The target, an archaeal glycine cleavage system H protein: MVSIGDFTFPEDRSYSRDHIWVKVEEKDARTAVMGIDGMGYAIAGKISIIRVKKGGKPTAKGKTFGTMESGKGVVPLKSPLSGVITDVNPLMEEKKFDVMVNDPFEHWLVKIQYDDPSELDDLIKGAGEITKWAKIELAKMKK

The starting binder, a nanobody: QVQLQESGGGLVQAGGSLRLSCAASGNTSRIYVMGWYRQAPGKEREFVAAILRDGRAYYADSVKGRFTISRDNAKNTVYLQMNSLKPEDTAVYYCASGAYKYWGQGTQVTVSS

Predicted structure:
Amino acid sequence: MVSIGDFTFPEDRSYSRDHIWVKVEEKDARTAVMGIDGMGYAIAGKISIIRVKKGGKPTAKGKTFGTMESGKGVVPLKSPLSGVITDVNPLMEEKKFDVMVNDPFEHWLVKIQYDDPSELDDLIKGAGEITKWAKIELAKMKK
Amino acid sequence: QVQLQESGGGLVQAGGSLRLSCAASGNTSRIYVMGWYRQAPGKEREFVAAILRDGRAYYADSVKGRFTISRDNAKNTVYLQMNSLKPEDTAVYYCASGAYKYWGQGTQVTVSS
């Protein structure tokens, strides 16, 4: 567990620079679970709605798979992986966004069948790399 | 490399049925998801259905309850059973795979009123 300021980053998963966490579910089947880390929610502000692509829809690394809407505006959710969205968290249909924001690592957004496992190599993983990245991100928030 | 070949298109009366097939060949180890898209003249290509290797299926709202996607993993073939066809289902139907990087040439489905 990496702790930077008021934010924690579990080490059992990887992170994109856009604050999407990725946890590989089945390596041989190429499935992973994705969500927003706590700092990503804090940067976005008070969330009014989260929208993501439906199951069966493709996404690509660096492309938008969803959005977060808040009083600060609309924040794109950029996919860290190329693949097909397989599951959407039912909490989004129930509009329980507060539940998701309060436990960001317990409440995923989507599951993905990813296409290219080498894209996992670009993710931030391990205590050292997470700490380095998260400190930079925290400094940006204080400005 | 993956090649996809569609078949089963044709002309059908409204309310009728058709069954599309898509056979995959080549490096089929890359076939985790197979799906169908369609494109009517002057419109953008739209999602119809997809099926995972484990058999889970997804449908566009416009086709739910009328279309059924299935797959035979031993034959590397996906099927689209289209029932209760409507004139608005008229389109070229494309099979796709590989996070939709690989596409077939398409098969025409025409539903007359």

The site is made mostly of strands. The binder's CDR1 meets target Ala29, Arg30, Val84 and Gln113, CDR2 reaches target Gly55, Gly56, Thr86 and Asp87, and CDR3 lies around target Pro58, Gly83 and Asp115. All mutations are in the binder, and numbering is sequential along each chain, not by an antibody scheme. Each step starts from the best design so far, called the reference. The structures and binding effects are all computed, and would need confirming by experiment.

Step 1, p.Tyr58Arg, ranks far lower than the starting design. Binder Tyr58, in CDR2, rests on target Gly55, Gly56 and Thr86 and hydrogen-bonds to the Thr86 backbone. With arginine, no reliable binding pose emerges. Glycines leave backbone exposed, a surface that probably suits a flat ring better than a flexible, charged chain.

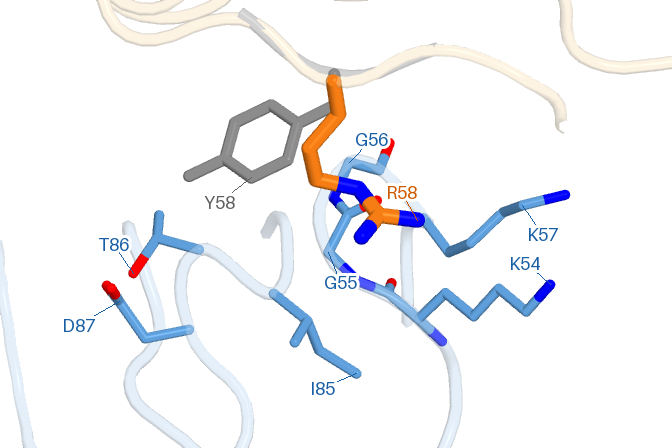
The p.Tyr58Arg variant is laid onto the earlier pose, with the old side chain gray, the new one orange, and target residues including Gly55, Gly56 and Thr86 blue. These views use one predicted model apiece and draw its polar contacts as dashes; the discussion ignores those that don't recur across predictions.

Step 2 combines p.Tyr32Gln, p.Gly98Tyr and p.Ala99Ile, and comes out far behind in the prediction. In the reference, CDR1's Tyr32 lies against target Ala29, Arg30 and Gln113, while CDR3's small Gly98 and Ala99 sit by target Asp115. The variant cannot be placed with confidence, perhaps because of the lost ring, the added bulk, or both.

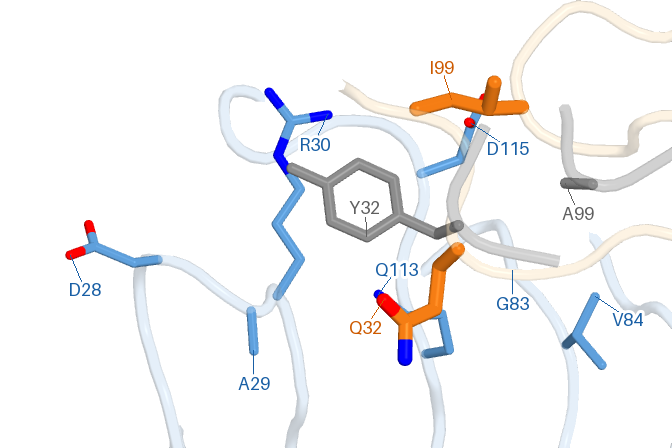
Overlaid on the earlier pose, p.Tyr32Gln and p.Ala99Ile appear with target Ala29, Arg30, Gly83 and Asp115.

Step 3, p.Tyr58Trp, is predicted to be neutral, so the reference stands. Tryptophan still covers target Gly55, Gly56 and Thr86. The tyrosine's hydrogen bond to the Thr86 backbone goes, but binder Arg56 gains one there, while binder Val33 loses touch with target Gln113. A different aromatic ring seems an adequate substitute.

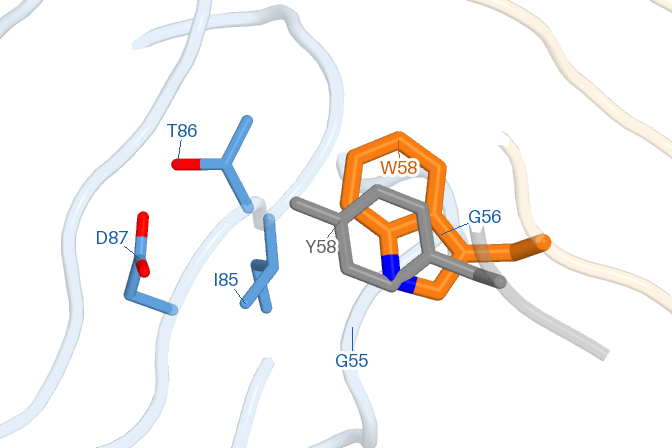
The p.Tyr58Trp mutation is shown beside target Gly55, Gly56 and Thr86.

In step 4, p.Lys101Gly greatly underperforms in silico. Lys101, in CDR3, has no lasting contact with the target, yet the variant finds no dependable pose. The contacts do not explain this, though glycine may make the loop too flexible.

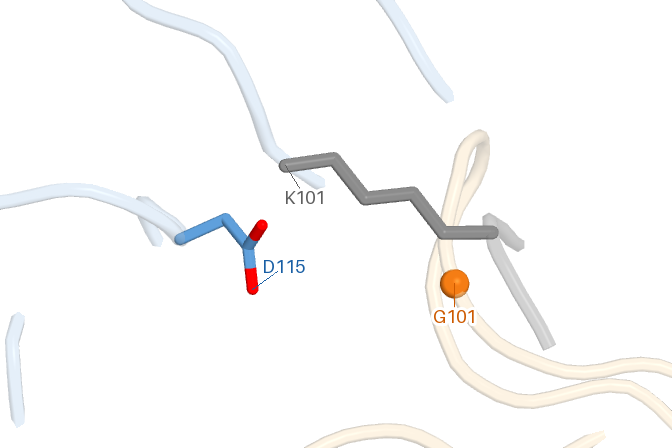
The p.Lys101Gly variant is superimposed on the earlier pose, with target Asp115.

Step 5 makes p.Tyr32Asn, which is expected to give a much weaker binder. No trustworthy pose remains. Asparagine is probably too short and polar to replace the ring's broad contact with target Ala29, Arg30 and Gln113.

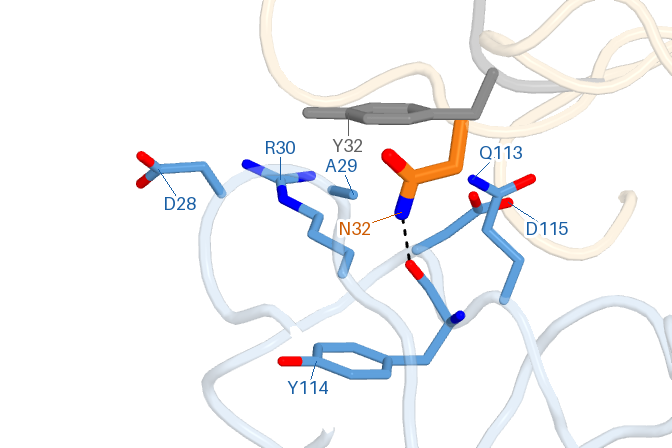
Target Ala29, Arg30 and Gln113 are drawn around p.Tyr32Asn.

Step 6, with p.Tyr32Glu, p.Val33Tyr and p.Arg56His, ranks far lower. The binder gives up the Tyr32 ring, adds bulk where Val33 meets target Val84 and Gln113, and loses the arginine that forms a salt bridge with target Asp87. The resulting pose is uncertain, and any of these mutations could contribute.

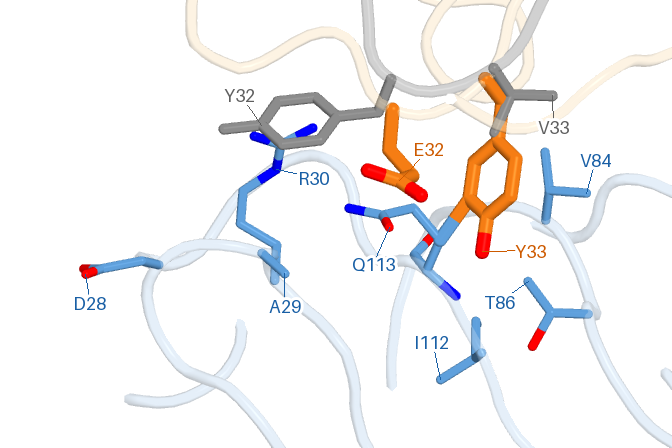
Here p.Tyr32Glu and p.Val33Tyr appear with target Ala29, Arg30, Val84 and Gln113.

In step 7, p.Val33Ser comes out ahead in the prediction and becomes the reference. Serine keeps this CDR1 position's contact with target Val84 but lets go of Gln113. Elsewhere, binder Ser29 and Arg53 gain backbone hydrogen bonds to target Arg30 and Gln113 respectively, and binder Ala50 meets target Gly56. The smaller side chain may let the neighboring loops settle closer.

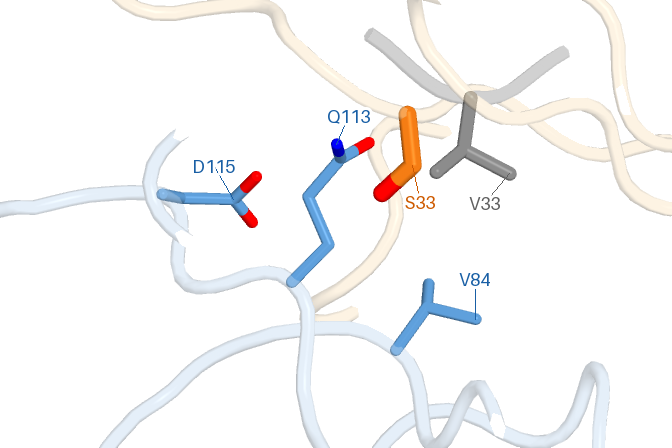
The p.Val33Ser mutation is shown with target Val84, Gln113 and Asp115.

Step 8 brings p.Arg30Trp, p.Tyr32Phe and p.Tyr100Phe, which together rank level with the reference and are not kept. Binder residue 30 only grazes the target, before and after. Binder Phe32 retains the ring's packing but lacks the hydrogen bond that Tyr32 now makes to the backbone of target Asp28, and binder Phe100 still touches target Pro58. At position 32, the ring appears to matter more than the hydroxyl.

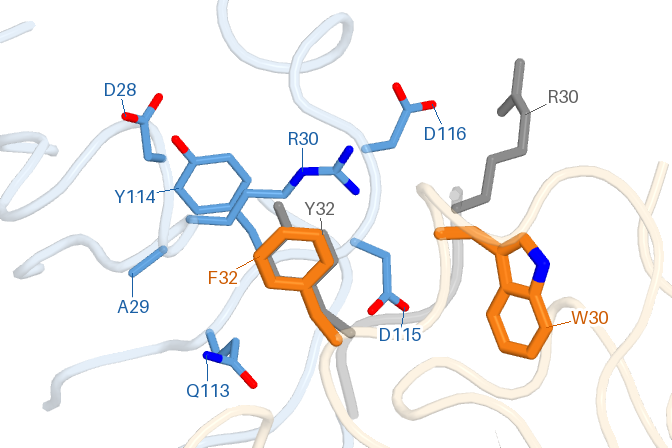
Target Asp28, Ala29, Arg30 and Gln113 accompany p.Tyr32Phe and p.Arg30Trp.

Step 9, combining p.Tyr32Pro, p.Leu52Tyr and p.Tyr58Phe, is predicted to be strongly deleterious. Proline removes the CDR1 aromatic ring, tyrosine enlarges a CDR2 residue nestled against target Val84, Thr86 and Gln113, and phenylalanine lacks the hydroxyl for bonding to target Thr86. No convincing pose results, and the effects cannot be separated.

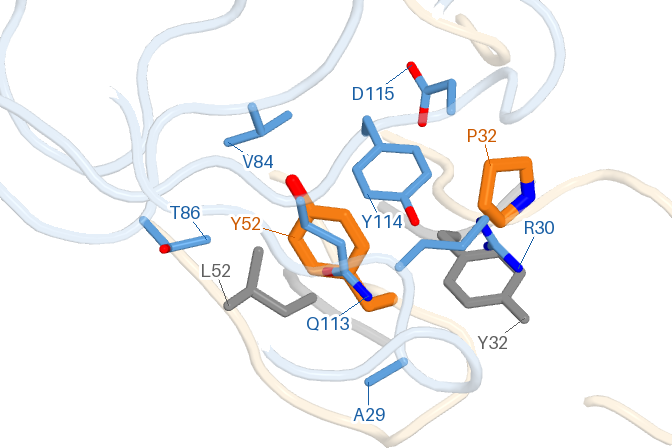
This view shows p.Tyr32Pro and p.Leu52Tyr with target Ala29, Arg30, Val84 and Thr86.

With p.Leu52Glu, step 10 falls far behind in the prediction. Leucine's packing against target Val84, Thr86 and Gln113 gives way to an ill-defined pose. A likely reason is the cost of partly burying a charge where a nonpolar side chain fits.

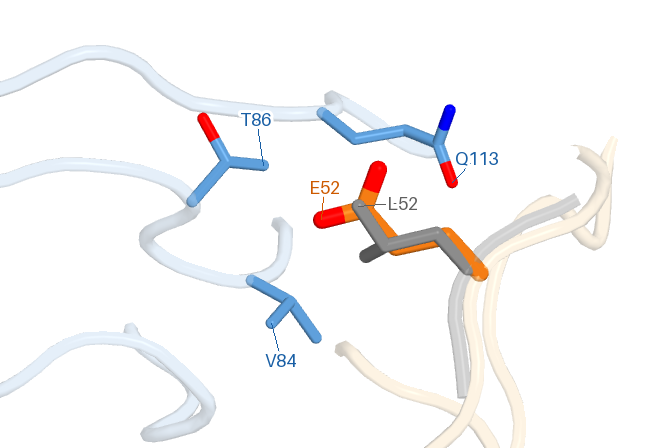
The p.Leu52Glu variant is placed on the earlier pose beside target Val84, Thr86 and Gln113.

Step 11 introduces p.Arg53Gly, p.Arg56Ile and p.Tyr100Gly, and underperforms by a wide margin in silico. Binder Gly53 keeps the backbone hydrogen bond to target Gln113, but the salt bridge to target Asp87 and residue 100's contact with target Pro58 vanish. Binder Phe47 also leaves target Gly56 and Lys57, and binder Ser33 leaves target Val84. New CDR1 contacts with target Asp115 and Asp116 apparently do not compensate.

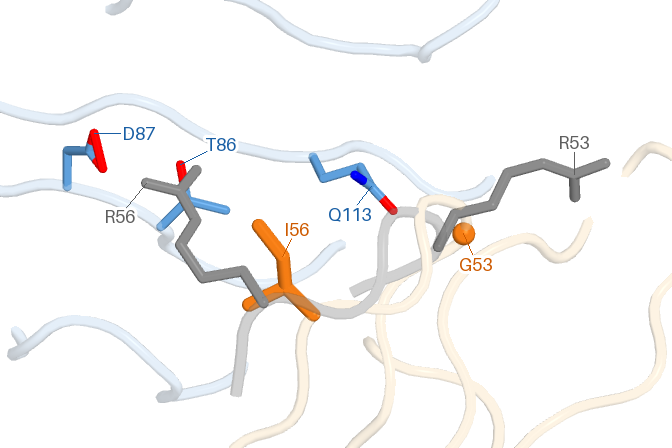
Target Thr86, Asp87 and Gln113 are shown with p.Arg53Gly and p.Arg56Ile.

Step 12, p.Asp54Asn, leaves the ranking essentially unchanged and is not adopted. Neither side chain at this CDR2 position engages the target steadily, which may be why removing the charge matters little.

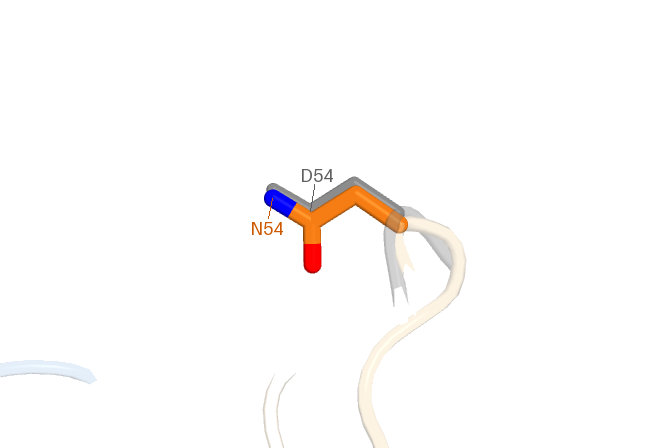
The p.Asp54Asn mutation has no target residue near enough to be drawn.

Step 13, p.Tyr58Leu, is expected to yield a far weaker binder. The variant has no well-defined pose. Taken with the arginine and tryptophan results, this suggests that target Gly55, Gly56 and Thr86 favor an aromatic face, and that hydrophobicity alone is insufficient.

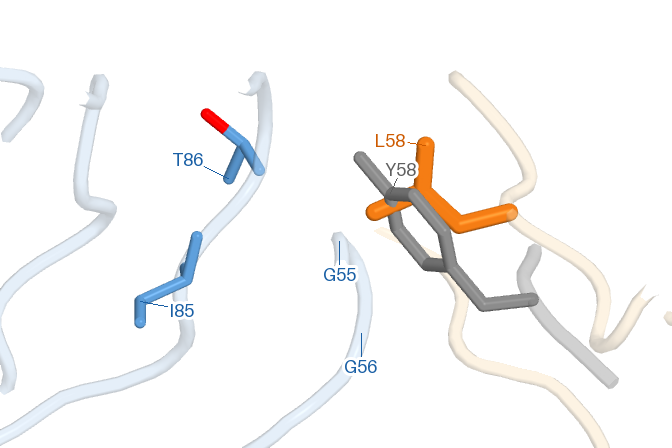
Target Gly55, Gly56 and Thr86 are drawn beside p.Tyr58Leu.

In step 14, p.Arg53Asn ranks lower than the reference. This CDR2 residue's backbone hydrogen bond to target Gln113 survives, so the contacts offer no explanation. The lost positive charge might matter at a site with several aspartates.

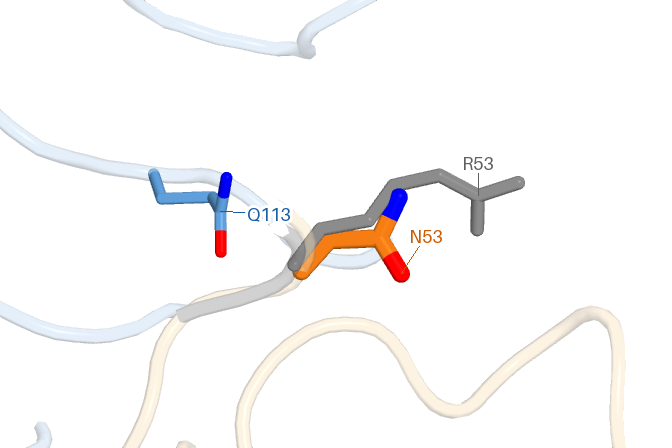
The p.Arg53Asn mutation appears with target Gln113.

Step 15, p.Tyr32Lys, is predicted to be highly deleterious. Without tyrosine's packing and its bond to the target Asp28 backbone, the binder has no reliable placement. Lysine, like asparagine, lacks the flat ring, and it may also be repelled by target Arg30.

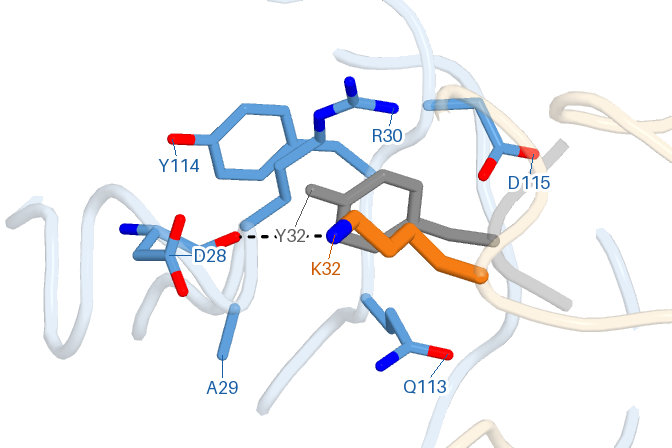
Target Asp28, Ala29, Arg30 and Gln113 are shown around p.Tyr32Lys.

Step 16 combines p.Arg30Ser, p.Asp54Asn and p.Tyr100Gly, and greatly outperforms the reference in silico, so all three are carried forward. Where binder Arg30 only brushes the target, Ser30 makes a backbone hydrogen bond to target Arg30, replacing the one from binder Ser29. Binder Asn54 still has no steady contact. In CDR3, Gly100 gives up target Pro58, while Ala99 gains contact with target Gly83. Trimming large side chains may help the loops seat themselves, but only p.Asp54Asn has been tried alone, with no clear effect, so no single mutation can be credited.

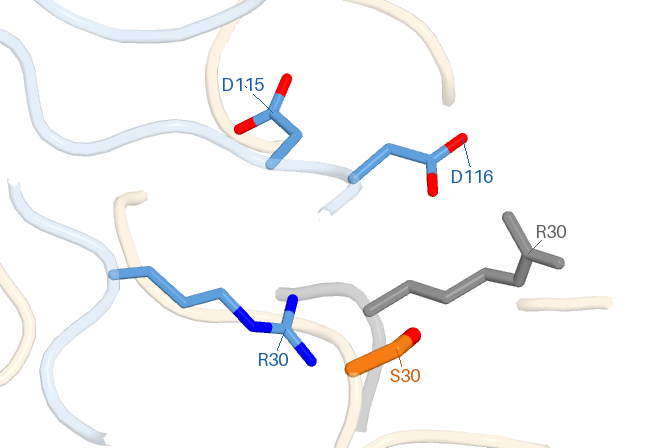
The binder's p.Arg30Ser is shown with target Arg30, Asp115 and Asp116.

Step 17, with p.Ser33Asn, p.Ala50Leu and p.Tyr58Phe, ranks far below the new reference. Binder Asn33 trades target Val84 for hydrogen bonds to target Gln113 and Asp115, and binder residue 50 shifts from target Gly56 to Val84. Binder Phe58 keeps its packing but loses the bond to target Thr86. Binder Phe47 and Arg53 lose their contacts too, suggesting that added bulk displaces the interface.

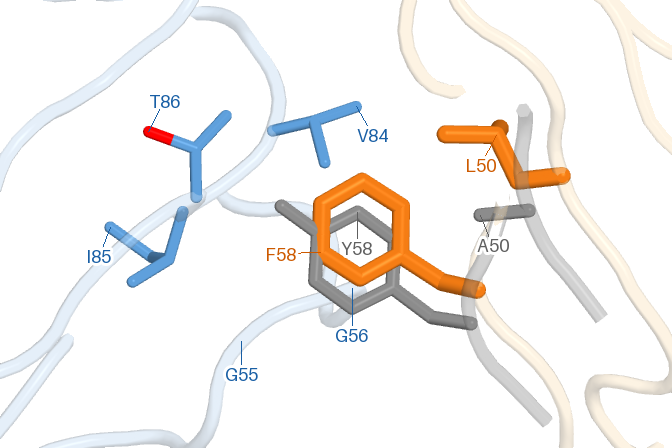
Here p.Tyr58Phe and p.Ala50Leu appear with target Gly55, Gly56, Val84 and Thr86.

The best design comes from step 16 and carries p.Arg30Ser, p.Val33Ser, p.Asp54Asn and p.Tyr100Gly. It ranks far above the start, and its interface is predicted with confidence.

Its sequence: QVQLQESGGGLVQAGGSLRLSCAASGNTSSIYSMGWYRQAPGKEREFVAAILRNGRAYYADSVKGRFTISRDNAKNTVYLQMNSLKPEDTAVYYCASGAGKYWGQGTQVTVSS

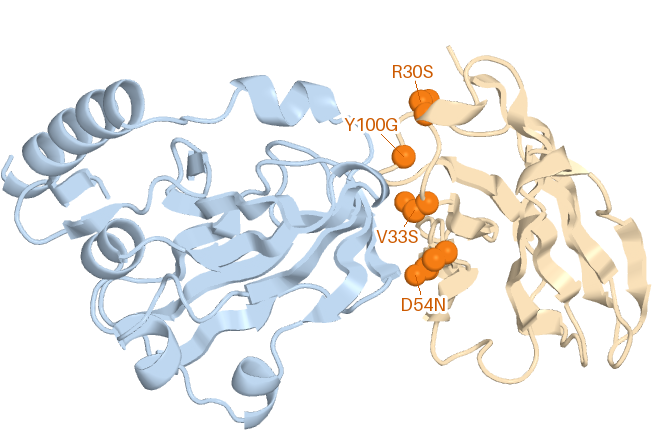
The final complex shows the target in pale blue, the binder in pale orange, and side chains that differ from the start as orange spheres.

Against this target, the predictions favor an aromatic ring at binder position 32, over target Ala29, Arg30 and Gln113, and another at 58, over target Gly55, Gly56 and Thr86. Tyrosine serves at both and adds hydrogen bonds to the target backbone. They also favor nonpolar leucine at binder position 52, small serine at 33, arginine at 53 and lysine at 101. The best model retains binder Arg56 paired with target Asp87, and framework Phe47 against target Gly56 and Lys57. Binder Ser30, Asn54 and Gly100 are favored as a set.

The predictions argue against nonaromatic residues at binder positions 32 and 58, a negative charge at 52 and glycine at 101. Extra bulk at 33, 50, 52, 98 or 99 also looks risky, although that evidence comes only from combined mutations.